Fitting an antibody to a DUF1330 protein

An isoleucine in a loop just past a helix offers a hydrophobic foothold beside a largely polar surface. It belongs to our target, a DUF1330 domain-containing protein from Alphaproteobacteria.

Target sequence: MKGYWVCIYEKIHNEEKLKDYALKAKPAVEKFSGKFIIRGGKNRTNDGINSPRTVVVEFPDYNTAIECYDSKDYKEAHNILIGHAERHHQIVEGS

Starting antibody Fv: VH: QVQLVQSGAEVKKPGASVKVSCKAFGYSITQYGVHWVRQAPGQGLEWVGWIKRNRGKTNYAQKFQGRVTMTRDTSISTAYMELSRLRSDDTAVYYCARFVNRGNMLDIWGQGTMVTVSS VL: DIQMTQSPSSVSASVGDRVTIACRASESISTILNWYQQRPGKAPQLLIYAAEVLESGVPSRFSGSGSGTDFTLTINSLQPEDFATYYCQQGYDDPLTFGGGTKLEIK

Folding the sequences together gives this model.
Amino acid sequence: MKGYWVCIYEKIHNEEKLKDYALKAKPAVEKFSGKFIIRGGKNRTNDGINSPRTVVVEFPDYNTAIECYDSKDYKEAHNILIGHAERHHQIVEGS
Amino acid sequence: QVQLVQSGAEVKKPGASVKVSCKAFGYSITQYGVHWVRQAPGQGLEWVGWIKRNRGKTNYAQKFQGRVTMTRDTSISTAYMELSRLRSDDTAVYYCARFVNRGNMLDIWGQGTMVTVSS
Amino acid sequence: DIQMTQSPSSVSASVGDRVTIACRASESISTILNWYQQRPGKAPQLLIYAAEVLESGVPSRFSGSGSGTDFTLTINSLQPEDFATYYCQQGYDDPLTFGGGTKLEIK
Repeated sequence: MKGYWVCIYEKIHNEEKLKDYALKAKPAVEKFSGKFIIRGGKNRTNDGINSPRTVVVEFPDYNTAIECYDSKDYKEAHNILIGHAERHHQIVEGS
Repeated sequence: QVQLVQSGAEVKKPGASVKVSCKAFGYSITQYGVHWVRQAPGQGLEWVGWIKRNRGKTNYAQKFQGRVTMTRDTSISTAYMELSRLRSDDTAVYYCARFVNRGNMLDIWGQGTMVTVSS
Repeated sequence: DIQMTQSPSSVSASVGDRVTIACRASESISTILNWYQQRPGKAPQLLIYAAEVLESGVPSRFSGSGSGTDFTLTINSLQPEDFATYYCQQGYDDPLTFGGGTKLEIK
């Protein structure tokens, strides 16, 4: 079963910090064989609070998705974004 | 509602072992790592080690390597720290704390467990 | 291990004062630096993470800044409940390491 990052942004306070984060996060994710299957594509919110950006990353399994998020490389990228965006980030096992 | 509740104070003799429990309420202990931090009377905070959320892997401070074991029992939402071959300078309050990977921070702390090692 | 040095080790101040506490890392830790408040007889409480972000419920009179090796915690307009010991902690590398603490005392 695959593992997934499901990340729904609620607010983006600083677009430049988001860009810097995304640039550094990409190689960190790919080091764990993560594949961006959704990365800020066109979206429409049907229920709940509107979201400007959704990101979904597919990993070989659930534990690899966790190890990526917990890795030093990802933490260095993510700290660029902390305080500059509000998001719901969840790690989920696929069916 | 989220809290960590630790086992009670312990008095031990040198050479003994102590096992401190840390029970989690209001969240799943599989979602967060647990760090153990101690504080000798009148002293600062000293990191002992942690058990990671993924597969229960552990990492210990070098000075405790070979004397400390950290485990968890996910069925009862409880983490444990066992320290062996106790000596008087192990006298301290031992805290468990929840590790949040966003920020690599310790957001919820247990109340602390006093461990006293005396002859 | 990354060594964290806090200064001063203690400071005396009055209610209403501004206090700044410094924390220095032995090597760059980016912004992966957290601050804790510990009141006497209590467990530490998270105050600031990622160098500058206030934990939920923390009053706006607290602020943090810095990156790399040099970080500060500033408390504006001290209140009676702010008299405590403050610790910085790096989360950049294992092992996590703490500063030696700064005891903030009422003058």

Every structure and binding outcome here is computed, and none is measured. H: and L: mark the binder's heavy and light chains, each numbered sequentially. Unprefixed residues belong to the target.

Problem 1. L:I32, in CDR-L1, rests against N79. Does L:I32V cost us anything in binding?

Solution. No, predicted binding holds about level, and we keep the starting design. The binder shifts, letting valine reach I82 as well as N79. New hydrogen bonds to N79 and the I82 backbone may offset lost CDR-H3 contacts with D70, K75 and H78.

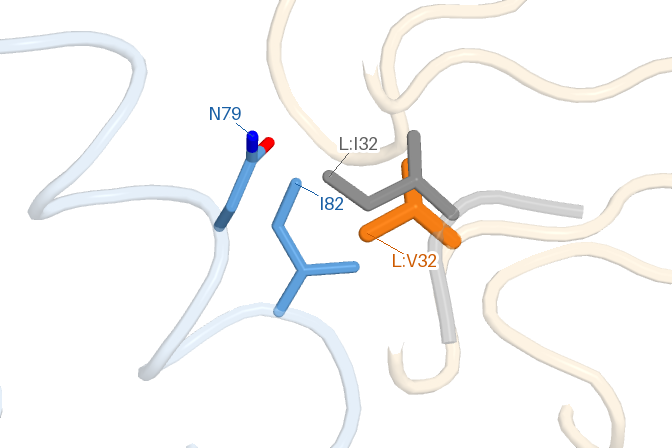
L:I32V near N79 and I82, with the old binder overlaid on the new pose, the old side chain gray, the new orange and target residues blue. Each close-up shows one of several predicted models, with close polar atoms joined by dashes; the description keeps to bonds found in a majority of the models.

Problem 2. In CDR-H2, H:N54 touches I66 and hydrogen-bonds to E67, while H:R55 touches N63 and forms a salt bridge with E67. H:G103 grazes N79 and I82, and L:T31 hydrogen-bonds to N79. What happens with H:N54E+H:R55D+H:G103M+L:T31H?

Solution. Predicted binding gets far weaker, and no reliable pose emerges. Two acids beside E67 plausibly repel it, though no substitution is tested alone.

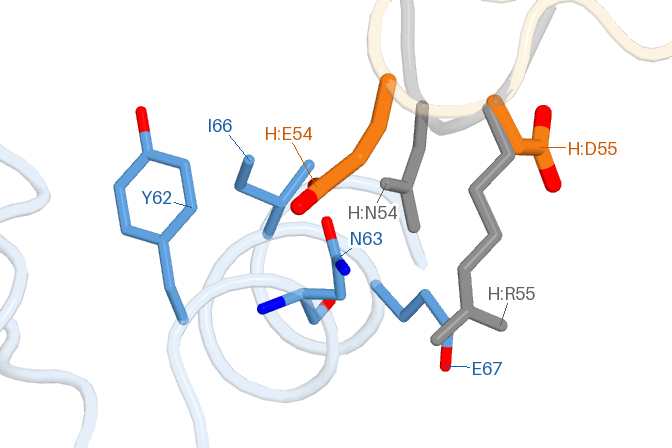
H:N54E+H:R55D overlaid on the earlier pose, near Y62, N63, I66 and E67.

Problem 3. L:E52, in CDR-L2, only brushes H84. Is L:E52F beneficial, detrimental or neutral?

Solution. Beneficial in the prediction, so we carry it forward. Phenylalanine lies against G83 and H84, where a flat ring probably covers backbone and histidine better than a flexible acid does. H:N104 gains a hydrogen bond to K75, while L:V53 leaves I82 and L:T31 loses its backbone bond to N79.

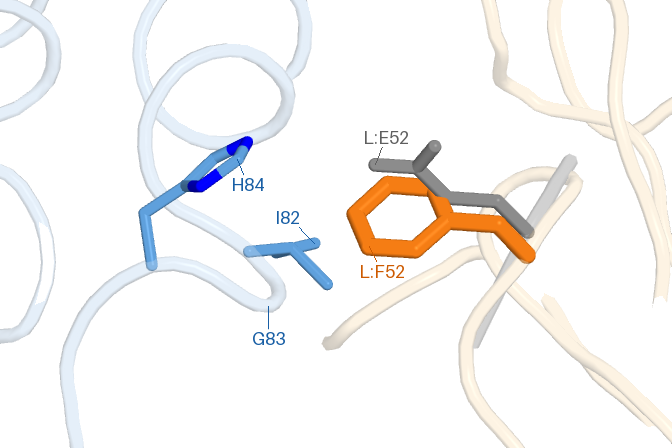
L:E52F beside I82, G83 and H84.

Problem 4. H:N54 meets I66 and hydrogen-bonds to E67. Following H:N54H, how does the binder compare with the best design so far?

Solution. It is predicted to bind worse. Histidine keeps the hydrogen bond and lies against N63, I66 and E67, so the contacts do not explain the loss.

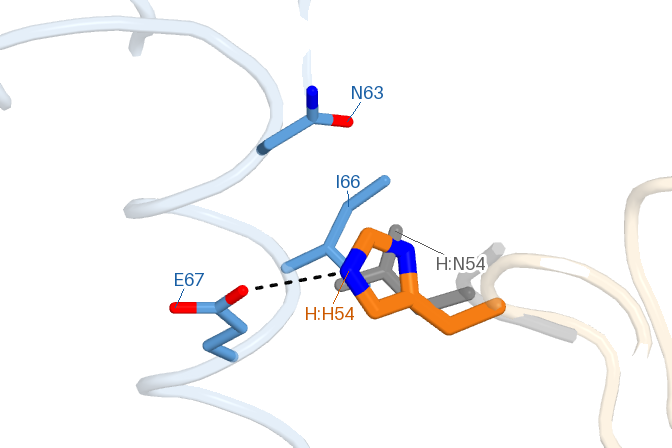
H:N54H beside N63, I66 and E67.

Problem 5. L:A50, in CDR-L2, sits against I82. Does L:A50R cost us anything?

Solution. Yes, much predicted binding is lost, and the binder's placement becomes uncertain. A long, charged side chain probably fits poorly where a methyl group meets hydrophobic I82.

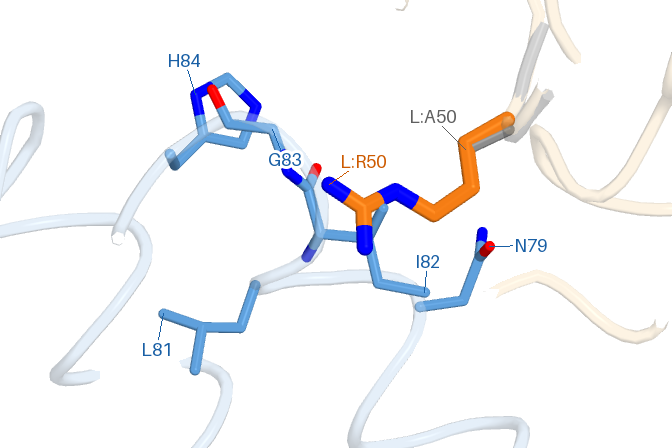
L:A50R overlaid on the earlier pose, near N79, L81, I82, G83 and H84.

Problem 6. H:Q31 has no lasting target contact, and H:N54 meets I66 and E67. H:N101, in CDR-H3, touches Y69 and hydrogen-bonds to D70, while L:F52 covers G83 and H84. What happens if we go with H:Q31R+H:N54H+H:N101D+L:F52Y?

Solution. Predicted binding falls sharply, with no dependable pose. The histidine is already unfavorable alone, and aspartate beside D70 may add repulsion, but their shares are unknown.

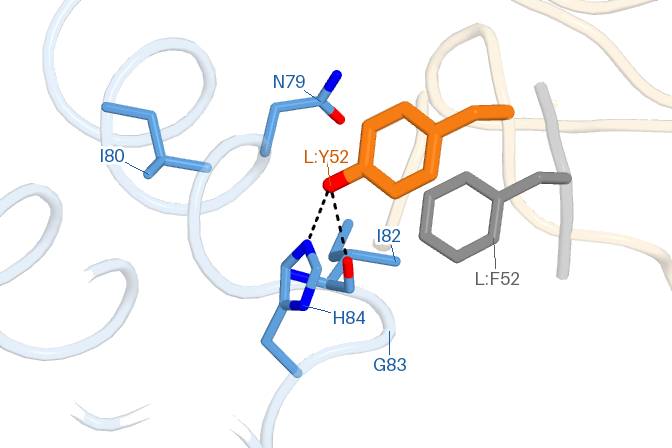
L:F52Y near N79, I80, I82, G83 and H84.

Problem 7. H:R55 now only grazes N63 and E67. H:N101 meets Y69 and D70, H:N104 hydrogen-bonds to K75, and L:D93 forms a salt bridge with K72. Which label fits H:R55S+H:N101Y+H:N104E+L:D93Q: beneficial, detrimental or neutral?

Solution. Neutral, as modelled, and we adopt none of them. Serine brushes E67, tyrosine lies on Y69 and D70, glutamate touches K75, and glutamine skims K72 and K75. New backbone hydrogen bonds from L:G91 and L:Y92 to K75 may compensate for the lost salt bridge and side-chain bonds.

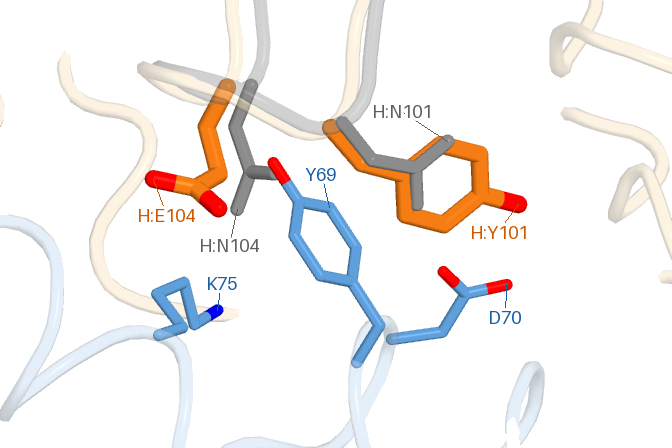
H:N101Y+H:N104E beside Y69, D70 and K75.

Problem 8. H:S28, in CDR-H1, makes no persistent target contact. How does H:S28T compare with the best design so far?

Solution. It is expected to bind comparably and is set aside. Threonine does not engage the target either, which likely explains the indifference.

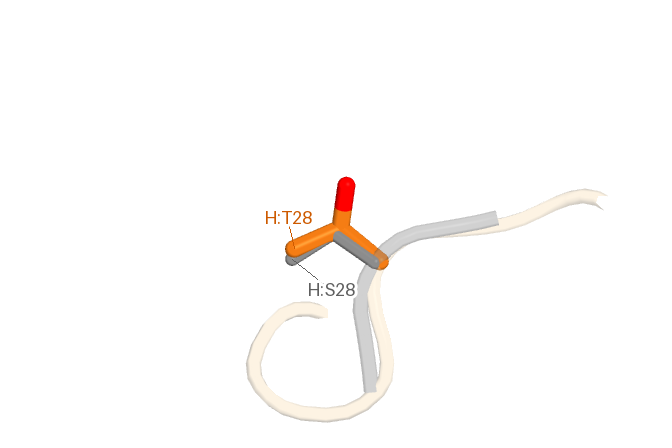
H:S28T, with no target residue close enough to draw.

Problem 9. H:R55 lightly touches N63 and E67. Does H:R55K cost us any binding?

Solution. No cost is predicted, nor any clear gain, so arginine stays. Lysine preserves both the positive charge and the glancing contacts.

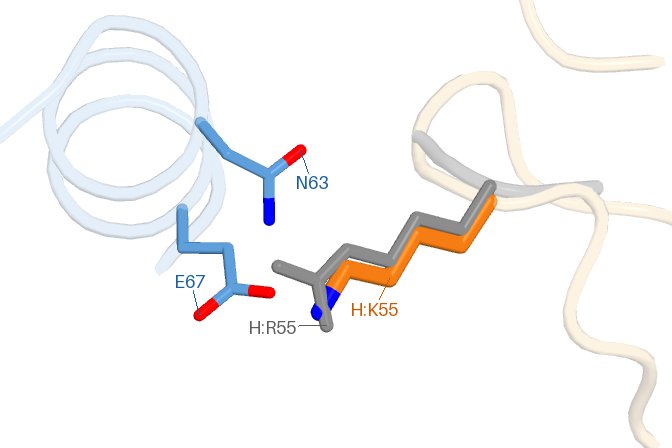
H:R55K near N63 and E67.

Problem 10. H:R53 touches I66 and forms a salt bridge with D70. L:T31 and L:I32 meet N79, and the framework residue L:Y49 rests on I82. What happens with H:R53W+L:T31R+L:I32T+L:Y49W?

Solution. Computed binding gets much weaker, and the pose is unresolved. Tryptophan cannot replace the charge pairing with D70, although the changes facing N79 and I82 could matter as much.

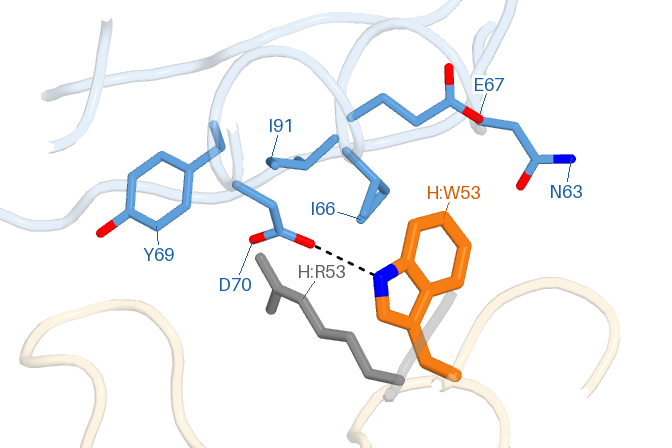
H:R53W near N63, I66, E67, Y69, D70 and I91.

Problem 11. H:N101 leans on Y69 and hydrogen-bonds to D70. Would you call H:N101L beneficial, detrimental or neutral?

Solution. Strongly detrimental in the prediction. Leucine keeps only Y69, and the binder shifts, losing its H78 contact and hydrogen bonds to E67 and K75 while gaining contacts elsewhere. The missing D70 bond is an incomplete explanation, since round 7 tolerates tyrosine without it. A wholly nonpolar side chain may suit this charged neighborhood poorly.

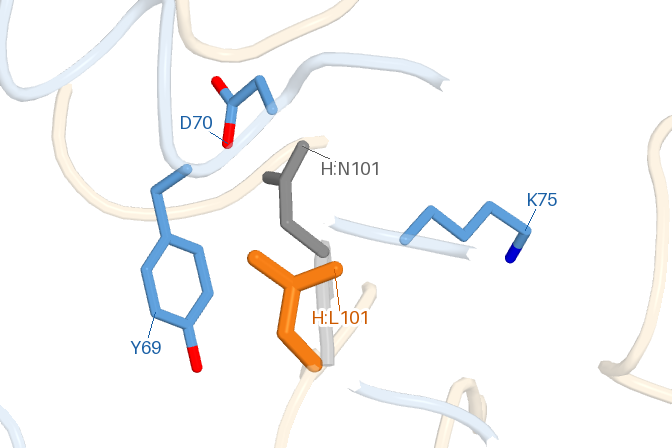
H:N101L beside Y69, D70 and K75.

Problem 12. L:I32 still rests against N79. With L:F52 now present, how does L:I32V compare with the best design so far?

Solution. Predicted binding is again comparable, and isoleucine stays. Valine reaches N79 and I82 in a shifted pose. Hydrogen bonds gained at K75 and N79 seem to balance interactions lost at E67, D70 and H78.

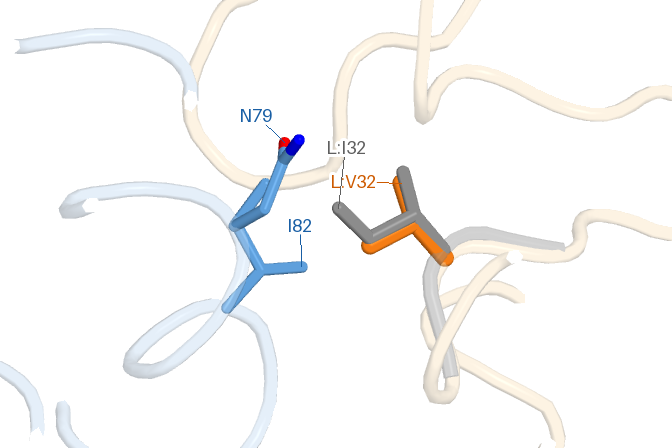
L:I32V near N79 and I82, with the old binder overlaid on the new pose.

Problem 13. L:G91, in CDR-L3, has no consistent target contact. Does L:G91S cost us anything?

Solution. No, it gains predicted binding, and we keep it. The backbones of L:S91 and L:Y92 now hydrogen-bond to K75, although H:N54 and H:N104 lose their hydrogen bonds and H:R102 leaves H78. Serine is less flexible than glycine and may steady the loop.

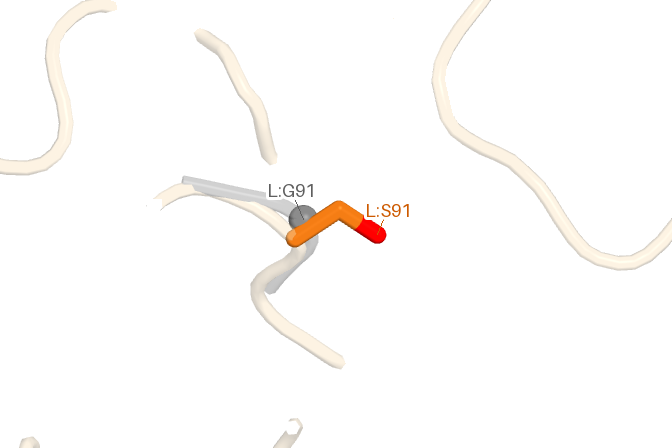
L:G91S, with no target residue drawn.

Problem 14. L:A50 presents its methyl group to I82. What happens if we go with L:A50Y?

Solution. Modelled binding gets weaker. Tyrosine still touches I82, and H:N54 regains its bond to E67, but L:Y49 loses I82, L:F52 loses G83 and L:I32 loses N79. Together with round 5, this suggests that bulk here crowds out the neighbors.

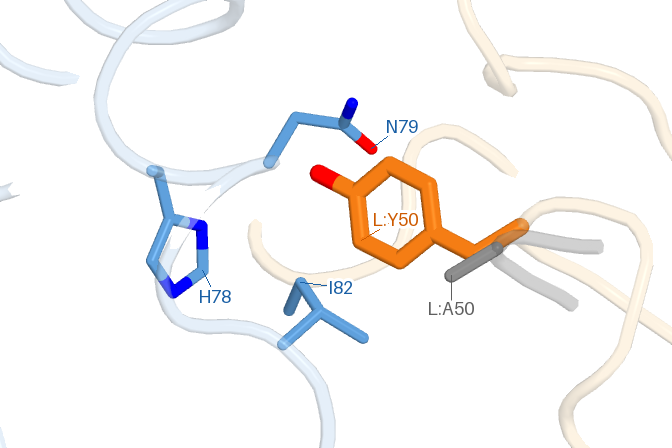
L:A50Y near H78, N79 and I82.

Problem 15. L:D93, in CDR-L3, forms a salt bridge with K72. Is L:D93Q beneficial, detrimental or neutral?

Solution. Detrimental, by a large predicted margin. Glutamine finds no stable partner, and the binder shifts: H:N54 leaves I66, H:N101 loses its D70 bond, and H:N104 moves from K75 to N79 and I82. The salt bridge probably anchors the pose. Round 7 tolerates the same substitution, perhaps because its companions compensate.

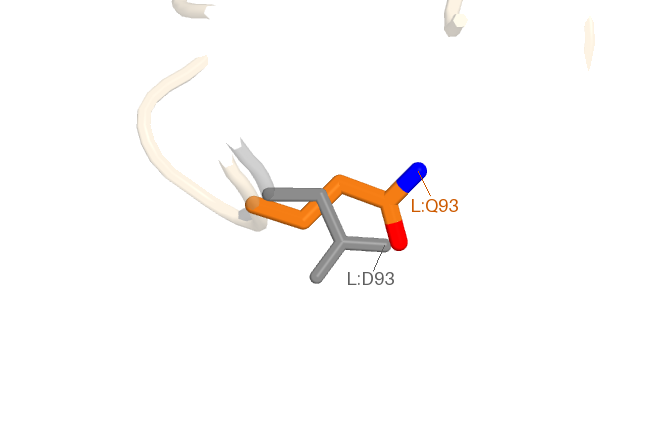
L:D93Q, with the old binder overlaid on the new pose.

Problem 16. H:N54 now touches just I66, and L:I32 meets K75 and N79. Neither H:S28 nor L:L96 holds a target contact. Following H:S28T+H:N54L+L:I32F+L:L96Y, how does the binder compare with the best design so far?

Solution. It is predicted to bind better, and all four substitutions carry forward. Leucine spans N63, I66 and E67, phenylalanine covers K75, E76 and N79, and the other two make no regular contact. H:N101 switches its hydrogen bond from D70 to K75 and H:R102 regains H78, while L:A50 leaves I82 and L:S91 loses its K75 bond. Broader packing on the helical surface may explain the gain, but no single substitution can claim it, and histidine reaches the same residues as leucine without benefit in round 4.

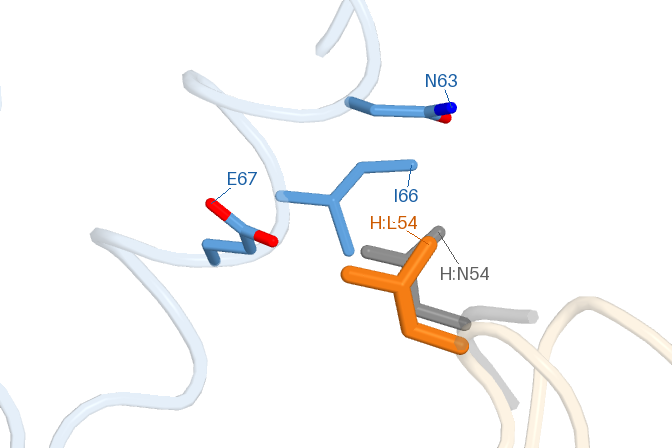
H:N54L beside N63, I66 and E67.

Problem 17. H:R53 pairs with D70, and H:N101 touches Y69 and D70. Both H:N101 and H:N104 hydrogen-bond to K75, and L:Y49 rests on I82. Does H:R53Y+H:N101Y+H:N104R+L:Y49W cost us anything?

Solution. Yes, a great deal of predicted binding. H:Y53 hydrogen-bonds to Y62 and touches I66, but the D70 salt bridge is gone. H:Y101 touches D70 and bonds to K75 through its backbone, while H:R104 puts positive charge against K75. L:W49 keeps I82, yet L:F52 leaves G83 and H84. Poorer charge matching and lost loop packing may both contribute.

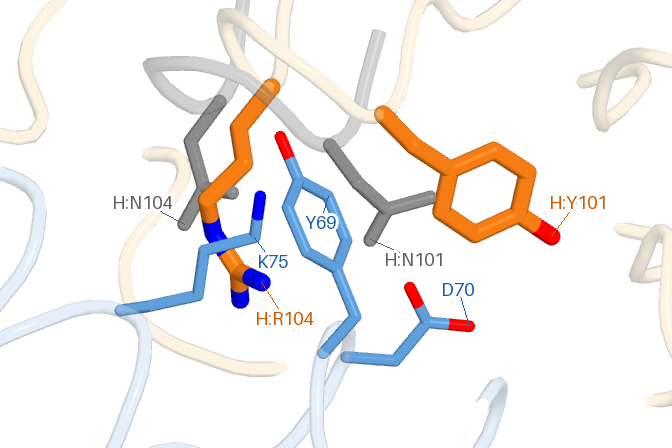
H:N101Y+H:N104R beside Y69, D70 and K75.

The best design overall comes from round 16. It carries H:S28T+H:N54L+L:I32F+L:E52F+L:G91S+L:L96Y, has a confidently modelled interface, and is predicted to bind far better than the start.

Final sequence: VH: QVQLVQSGAEVKKPGASVKVSCKAFGYTITQYGVHWVRQAPGQGLEWVGWIKRLRGKTNYAQKFQGRVTMTRDTSISTAYMELSRLRSDDTAVYYCARFVNRGNMLDIWGQGTMVTVSS VL: DIQMTQSPSSVSASVGDRVTIACRASESISTFLNWYQQRPGKAPQLLIYAAFVLESGVPSRFSGSGSGTDFTLTINSLQPEDFATYYCQQSYDDPYTFGGGTKLEIK

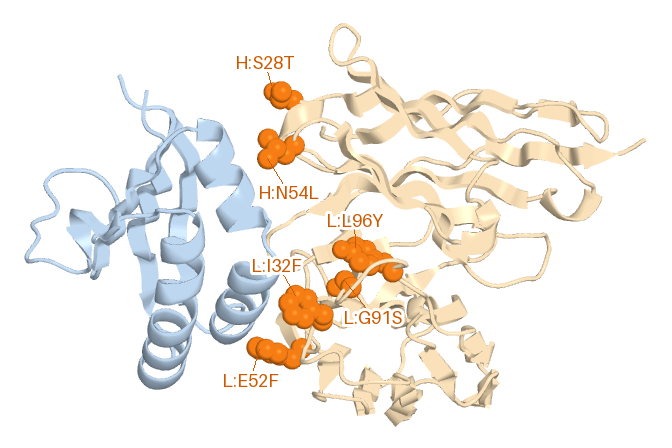
The final complex, with the target pale blue, the binder pale orange and side chains that differ from the start as orange spheres.

What does this target want? Along its helical surface, the predictions favor complementary charges: H:R53 against D70 and L:D93 against K72, with H:R55 near E67 more forgiving. They favor neutral polar side chains at H:N101 and H:N104 around K75, and serine over glycine at L:S91, beside the ring of L:Y92 on K72 and E76. Hydrophobic H:L54 and aromatic L:F32 extend the packing, though they are supported only as part of a group.

At the target's loop, the predictions favor an aromatic L:F52 over G83 and H84, L:Y49 on I82, and a small L:A50. They argue against bulk at L:A50, leucine at H:N101, histidine at H:N54, and removing the charge of L:D93 alone. Less directly, they also discourage acids facing E67 or D70.